Researcher: A phenylalanine on a loop stands out at this site on CoiA, a competence protein from Paenibacillus. We may have just one domain of the protein.

Target: MTNYAIDKVLGKKFNIEEWSKNCQNRSIGECPICDEDVFIKADKSPNRSTHFSHYPNSKCPTIKGNRRPFVDLAPSEIDEENAIQIKSYVIENLYAIYLKCNSLADGIKFNVFRDLIITFNQKNIWNYKGLTLKYIPYILLTCRDKFPKNESGFRKDDFYFVFEPNMRYGDDLWNKPHKVKQKIWKVLLSNGNFEEYEILDEWIIEPEWFKTTRDRIQDTIK

Starting minibinder: MSEAQKELAKIRKALEKLRKAIIKGYKENEGNEVAIAILDKAKEGYHVAMFVLENSEEIVKEEEQ

Computed backbone of the complex, before any changes:
């Protein structure tokens, strides 16, 4: 069960409500994550609504058991000098990395964040050629199989994070950015619905309330 | 329970009160974009405080082992 599909005619992503208004009786779309065909299923259960469904034997990571961790993908090429440098950069920017992870995971415990870094380090993703800080928070989030609802005060469901399933090498994510979707998906374990997030190089996000303070200080010193 | 553990427990109780207030705020202010933005900031602060608290609790527990 998924909450979004791409209409192959319009080339645009729609939820179920938008699909019924815009896609004029087309019953098959494309999954934004795995690119497989999905069909519209009108569930007759009293507590179930119309949704998109994958066909049998789908490999989509939104289906329980199909998830494969990004960190298990081999590199196409390694760079040990960059590995030393990026490890140092991660330590220097750890708070910013934490804030991004914390925002996407709707709260993250200290021991969980530490364990993400341990897993990343054990898999030696550091030496994947071309790795930069941009991708680190997102890769870290894929190091864990589940973020339980009860682990944070505001989560509404259990979830996990995935990148697209069709990468040959882990470093394709940043070395082939025009061929690999620059997105991460938060997948709800209860129903396979997902939230889509852009991978952004907005490393240090200044809060809106600080913009006025910054501008006033800048004016004072000019 | 040590004095450090007692103080951390007090902080945890205060943070639980904050969580409940934020949840109530979201329920009472649905559709109010300004209020929701303020509550989003409060939620961010709650998450950071919980992170620090949980780290502190682990440190205190280890030192008393």
């Amino acid at each position: 069960m998924t909450n979004y599909a791409i209409d192959k005619v319009l080339g645009k992503k729609f939820n179920i409500e938008e699909w019924s208004k815009n896609c004029q009786n087309r019953s098959i779309g494309e999954c934004p994550i795995c690119d497989e065909d999905v069909f519209i299923k009108a569930d007759k259960s009293p507590n179930r609504s119309t949704h998109f469904s994958h066909y049998p034997n789908s490999k989509c990571p939104t289906i329980k058991g199909n998830r494969r961790p990004f960190v298990d993908l081999a590199p196409s090429e390694i760079d040990e000098e960059n590995a030393i440098q990026i490890k140092s950069y991660v330590i220097e920017n750890l708070y910013a990395i934490y804030l991004k992870c914390n925002s996407l995971a709707d709260g993250i415990k200290f021991n969980v964040f530490r364990d993400l870094i341990i897993t990343f380090n054990q898999k030696n993703i550091w030496n994947y050629k071309g790795l930069t800080l941009k991708y680190i928070p997102y890769i870290l989030l894929t190091c864990r199989d589940k973020f339980p609802k009860n682990e944070s005060g505001f989560r509404k469901d259990d979830f996990y994070f995935v990148f697209e399933p069709n990468m040959r090498y882990g470093d394709d994510l940043w070395n082939k950015p025009h061929k690999v979707k620059q997105k991460i998906w938060k997948v709800l374990l209860s129903n396979g619905n997902f939230e889509e997030y852009e991978i952004l190089d907005e490393w240090i996000i200044e809060p809106e309330w600080f913009k006025t303070t910054r501008d006033r200080i800048q004016d004072t010193i000019k | 329970m040590s004095e450090a553990q007692k103080e951390l427990a007090k902080i945890r109780k205060a943070l639980e009160k904050l969580r409940k207030a934020i949840i109530k705020g979201y329920k009472e202010n649905e559709g109010n974009e300004v209020a929701i933005a303020i509550l989003d900031k409060a939620k961010e602060g709650y998450h950071v405080a919980m992170f620090v608290l949980e780290n502190s609790e682990e440190i205190v527990k280890e030192e008393e082992q």

How do they meet?

Modeller: That residue is the target's Phe154, which both binder helices touch. The second helix also runs along the target's Tyr98 and the stretch from Asp106 to Phe113. Residues numbered up to 65 here are the binder's, and higher ones are the target's. All structures and binding effects are a model's plausible estimates, not measurements.

Researcher: His47 hydrogen-bonds to Tyr98 and Asp106 and touches Gly107 and Phe154, while Asn55 touches Phe110. What does His47→Gln + Asn55→Phe do to binding?

Modeller: Predicted binding strengthens, and this becomes the working design. Gln47 hydrogen-bonds to Asn102 and Asp106, and Phe55 lies against Phe110. An amide suits polar partners and a ring suits an aromatic one, but neither edit can take sole credit.

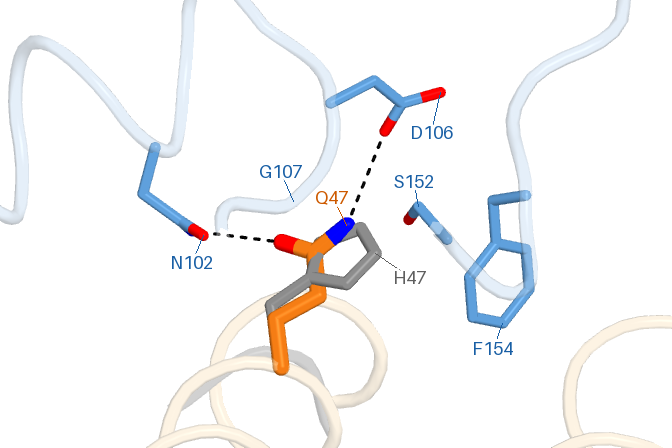
His47→Gln near Asn102 and Asp106, with the old side chain gray, the new one orange and target residues blue. These views use one predicted model apiece and draw its polar contacts as dashes; the discussion ignores those that don't recur across predictions.

Researcher: Lys43 forms a salt bridge with Asp106 and touches Phe154. Is Lys43→Met an improvement or a liability?

Modeller: A large predicted liability. No reliable pose emerges, possibly because methionine cannot pair with the aspartate's charge.

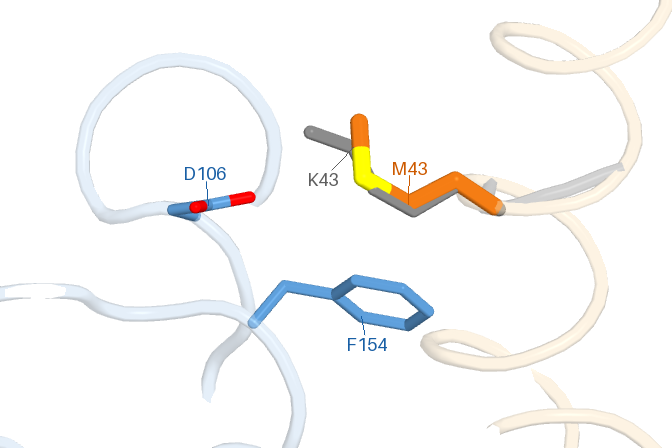
Lys43→Met, overlaid on the earlier pose, beside Asp106 and Phe154.

Researcher: Phe51 sits among Tyr98, Lys109, Phe110 and Phe113. True or false: Phe51→His weakens binding.

Modeller: True, and the predicted loss is large. The model cannot place the binder with confidence. A smaller, polar ring probably suits this aromatic pocket poorly.

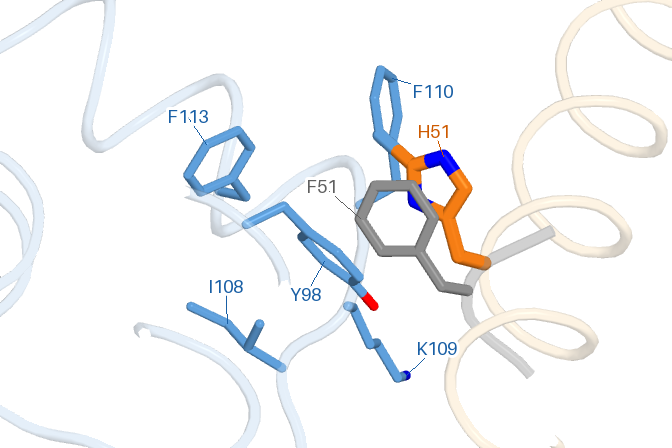
Phe51→His among Tyr98, Lys109, Phe110 and Phe113.

Researcher: In the working design, Glu58 touches Phe110 and forms a salt bridge with Arg114. What follows from Glu58→Lys?

Modeller: Binding is predicted to weaken. Lys58 still reaches Phe110 but brings a positive charge close to Arg114, presumably turning attraction into repulsion.

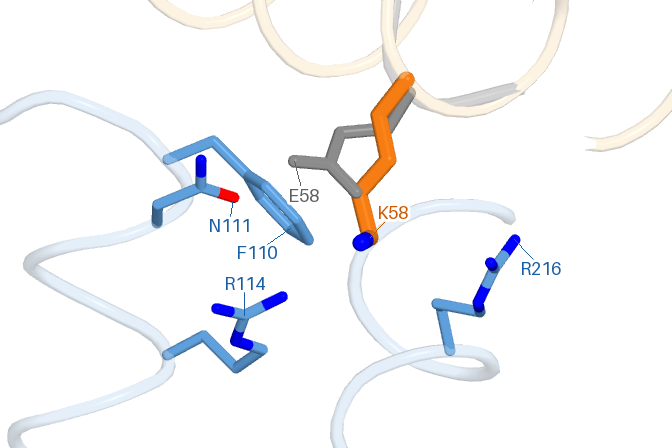
Glu58→Lys near Phe110 and Arg114, with the old binder overlaid on the new pose.

Researcher: Arg19, on the first helix, touches Gly153 and Phe154 and hydrogen-bonds to the glycine's backbone. Does Arg19→Met help or hurt?

Modeller: It hurts predicted binding. Met19 keeps only Phe154, and Gln47 trades its Asp106 hydrogen bond for a backbone bond to Tyr98. Losing hold of Gly153 may contribute.

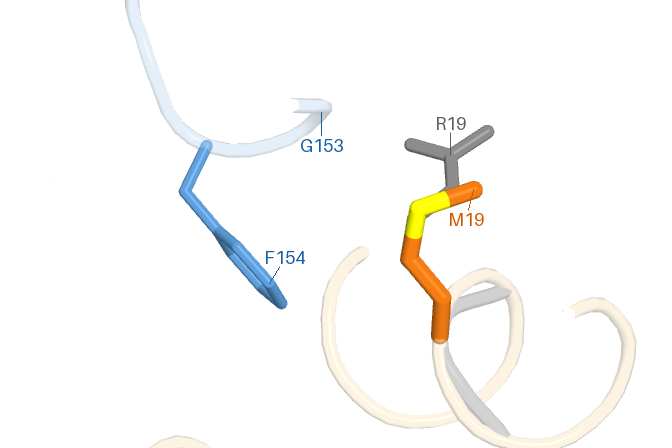
Arg19→Met beside Gly153 and Phe154, with the old binder overlaid on the new pose.

Researcher: Val52 has no consistent contact with the target. True or false: Val52→Met makes a weaker binder.

Modeller: False. Predicted binding is much stronger, so Met52 joins the working design. It meets Trp209, and its longer, flexible side chain probably covers hydrophobic surface beyond valine's reach.

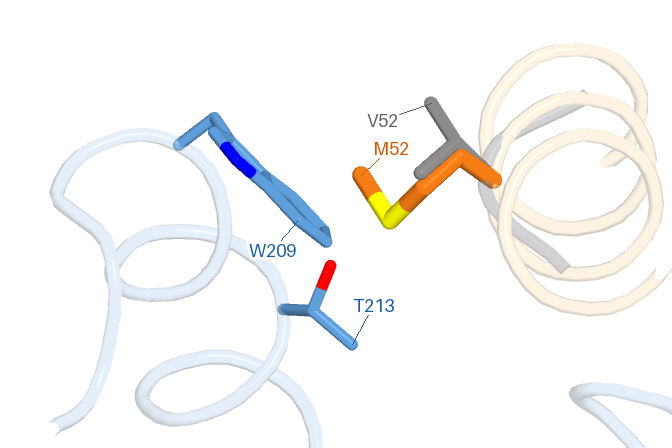
Val52→Met near Trp209 and Thr213, with the old binder overlaid on the new pose.

Researcher: Lys43 pairs with Asp106 and touches Phe154, while Glu54 touches Lys109 and hydrogen-bonds to the Phe110 backbone. What is the consequence of Lys43→Leu + Glu54→Asp?

Modeller: Predicted binding falls sharply, with no dependable pose. Leucine cannot form the salt bridge, and aspartate may be too short for the backbone bond. This candidate cannot separate those effects.

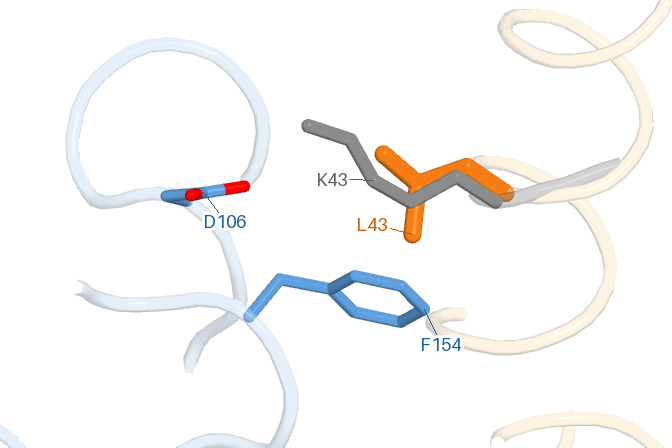
Lys43→Leu, overlaid on the earlier pose, near Asp106 and Phe154.

Researcher: Tyr46 rests against Phe154. Is Tyr46→Gln a gain or a liability?

Modeller: A predicted gain, and it is carried forward. Gln46 still touches Phe154, Gln47 now does too, and Glu44 meets Leu99. However, the hydrogen bonds from Arg19 to Gly153 and from Gln47 to Asp106 disappear. A slimmer side chain may let the helix settle differently, but the contacts offer no clear explanation.

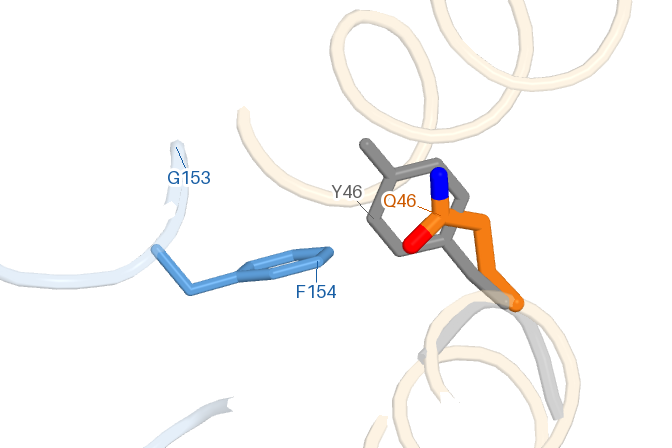
Tyr46→Gln beside Gly153 and Phe154.

Researcher: Glu54 still lies against Lys109 and bonds to the Phe110 backbone. True or false: Glu54→Lys weakens binding.

Modeller: True, according to the prediction. Lys54 touches Lys109, Phe110 and Asn111 but loses the hydrogen bond, and the binder's Arg12 now sits near Lys109. Positive charge seems unwelcome beside that target lysine.

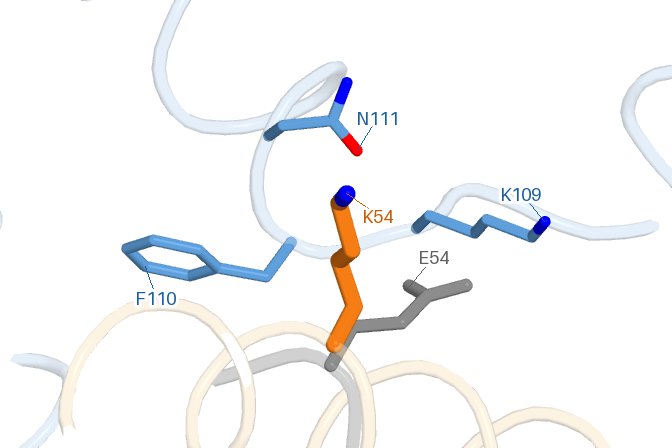
Glu54→Lys near Lys109, Phe110 and Asn111.

Researcher: Phe51 now contacts Phe210 and Thr213 as well as its earlier partners. How does Phe51→Asp affect binding?

Modeller: Modelled binding becomes far weaker, and the pose is uncertain. Aspartate would leave much of the pocket empty and put a charge among rings, both likely costly.

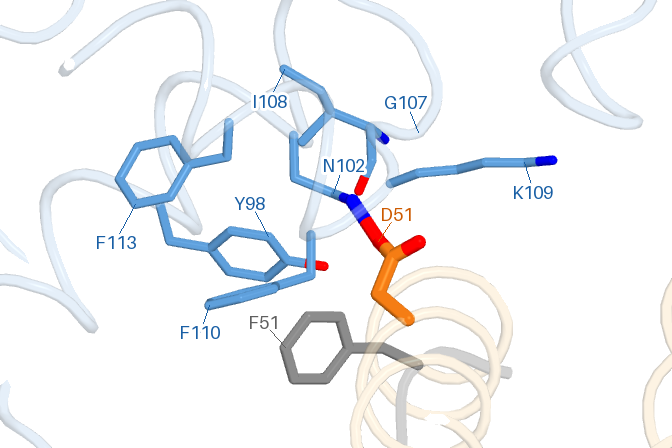
Phe51→Asp among Tyr98, Lys109, Phe110 and Phe113.

Researcher: Val48 touches Tyr98 and Trp209. Does Val48→Ile improve binding or impair it?

Modeller: Neither. Predicted binding is about the same, so Val48 stays. Ile48 adds Leu99 to those contacts and Gln47 regains its Asp106 bond, while Glu44 loses Leu99. There appears to be room for an extra carbon, but little reward.

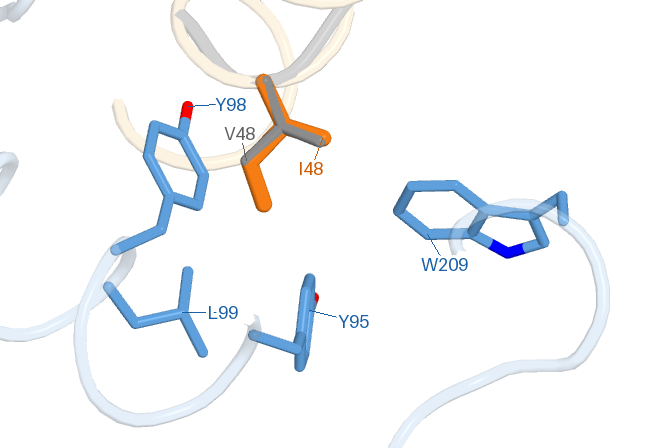
Val48→Ile near Tyr98, Leu99 and Trp209.

Researcher: Gln47 hydrogen-bonds to Asn102 and touches Gly107 and Phe154. True or false: Gln47→Leu gives a weaker binder.

Modeller: True, far weaker in the prediction. Leu47 touches Asp106, Gly107 and Phe154 but makes no hydrogen bond. Val48 loses Tyr98, and Phe51 exchanges Phe113 and Phe210 for Trp209. The polar contact may help hold the helix in position.

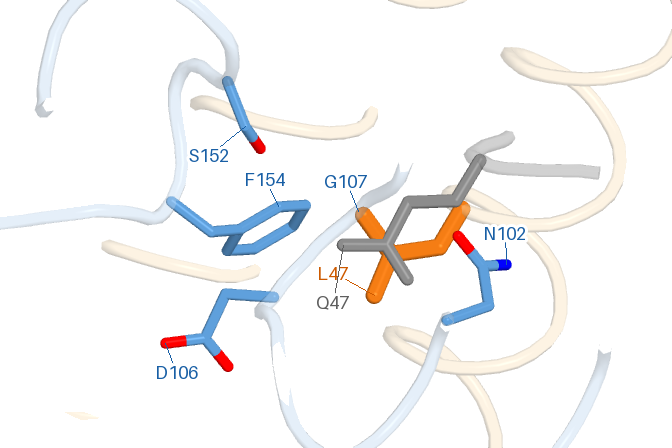
Gln47→Leu near Asn102, Asp106, Gly107 and Phe154.

Researcher: Glu44 touches Leu99, and Phe51 occupies the aromatic pocket. What comes of Glu44→Ala + Phe51→Tyr?

Modeller: Predicted binding weakens greatly, without a trustworthy pose. The tyrosine hydroxyl might crowd the pocket, though shortening residue 44 could also be responsible.

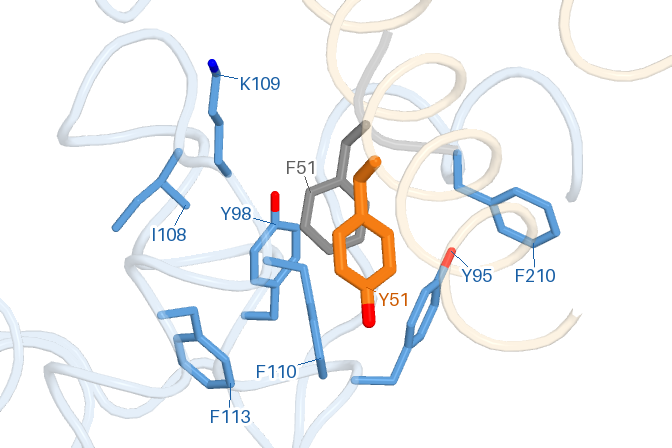
Phe51→Tyr among Tyr98, Phe110, Phe113 and Phe210.

Researcher: With Phe51 contacting that same pocket, is Phe51→Val alone a benefit or a liability?

Modeller: A severe predicted liability, and the model finds no convincing placement. Valine is hydrophobic but small, which suggests that the pocket also needs the ring's size and shape.

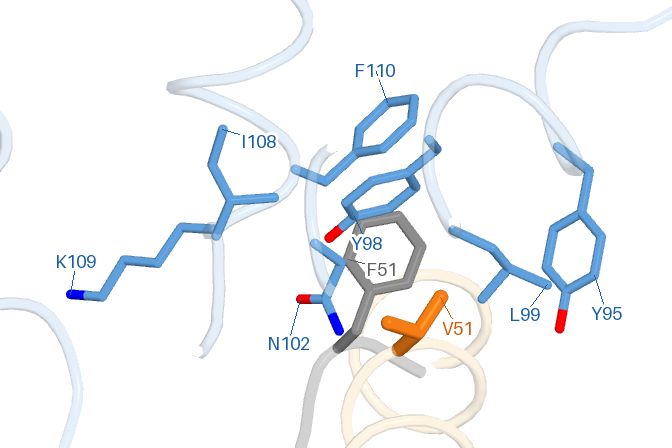
Phe51→Val near Tyr98, Lys109 and Phe110.

Researcher: Lys43 retains its Asp106 salt bridge and Phe154 contact. True or false: Lys43→Met weakens the present working design, which has since acquired Met52 and Gln46.

Modeller: True, and the computed loss is again large. This time there is a pose, with Met43 touching Phe154 but making no salt bridge. That points to the charge pair as lysine's main contribution.

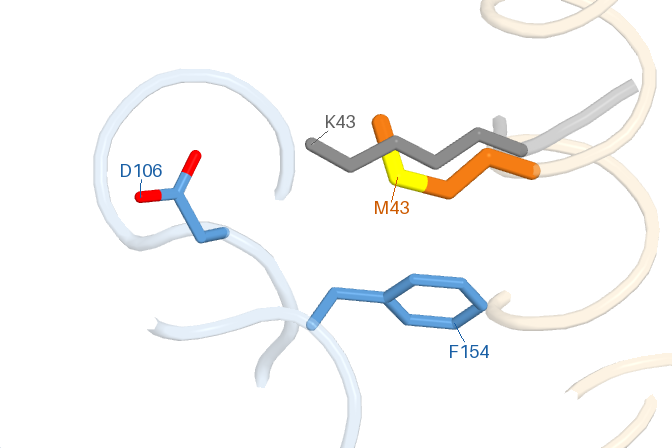
Lys43→Met beside Asp106 and Phe154.

Researcher: Arg19 touches Gly153 and Phe154, and Phe55 now lies against Phe110, Thr212, Thr213 and Arg216. What does Arg19→Tyr + Phe55→Tyr do?

Modeller: Binding is expected to become much weaker. Tyr19 keeps those contacts and hydrogen-bonds to the Gly153 backbone, but Tyr55 loses Thr212 and Gln46 loses Phe154. Either edit could be the cause, and regaining that bond is evidently not enough.

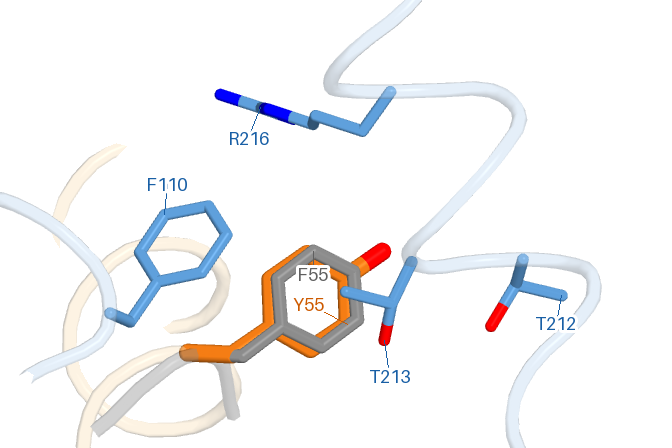
Phe55→Tyr near Phe110, Thr212, Thr213 and Arg216.

Researcher: Val48 sits against Tyr98 and Trp209. Does Val48→Phe help or harm binding?

Modeller: It does great harm to predicted binding. Phe48 keeps those partners, adds Tyr95 and Phe210, and makes a backbone hydrogen bond to Tyr98. Yet Met52 loses Trp209, so the bulky ring may gain its contacts at a valuable neighbour's expense.

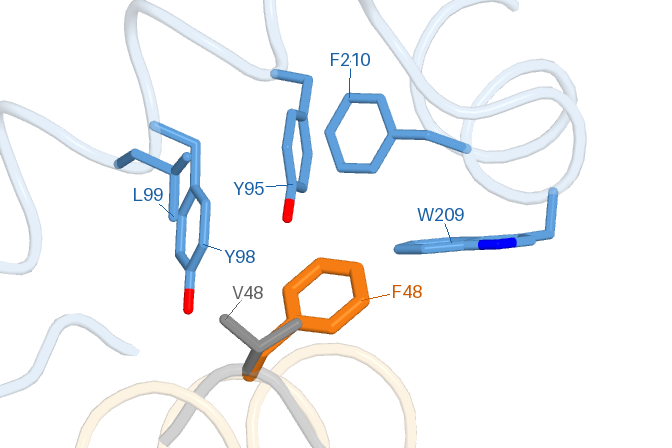
Val48→Phe among Tyr95, Tyr98, Trp209 and Phe210.

Researcher: Which design is best overall?

Modeller: The one carrying Tyr46→Gln + His47→Gln + Val52→Met + Asn55→Phe. Its interface is confidently modelled, and it is predicted to bind far better than the starting design.

Final sequence: MSEAQKELAKIRKALEKLRKAIIKGYKENEGNEVAIAILDKAKEGQQVAMFMLEFSEEIVKEEEQ

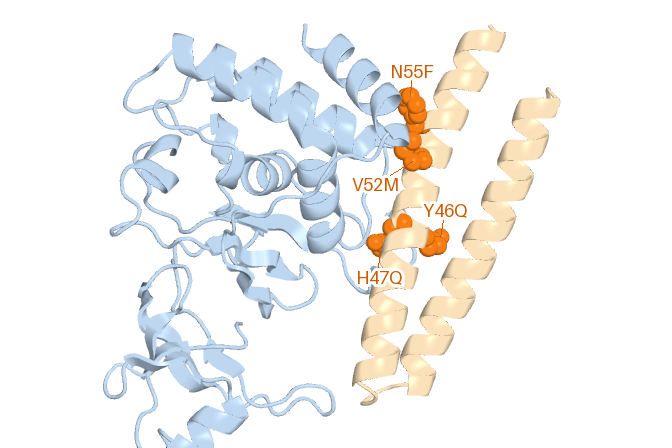
The whole final complex, with the target pale blue, the binder pale orange and side chains that differ from the start as orange spheres.

Researcher: What does this target want from a binder?

Modeller: The predictions favor a hydrophobic core on the second helix: Phe51 in the pocket around Tyr98, Phe110, Phe113 and Phe210, a long Met52 reaching Trp209, and a modest valine or isoleucine at 48. Phe55 extends that surface, though its contribution is never isolated.

Around the core, they favor Lys43 opposite Asp106, a hydrogen-bonding Gln47 by Asn102, and glutamates at 54 and 58 near Lys109 and Arg114. Glu62 also pairs with Arg216, but is untested. The target's Phe154 is cradled by Arg19, Ile22, Ile23 and the second helix, where glutamine at 46 fares better than tyrosine.

They argue against small or polar replacements at 51, a bulky ring at 48, hydrophobic replacements for Lys43, Gln47 or Arg19, and positive charge at 54 or 58.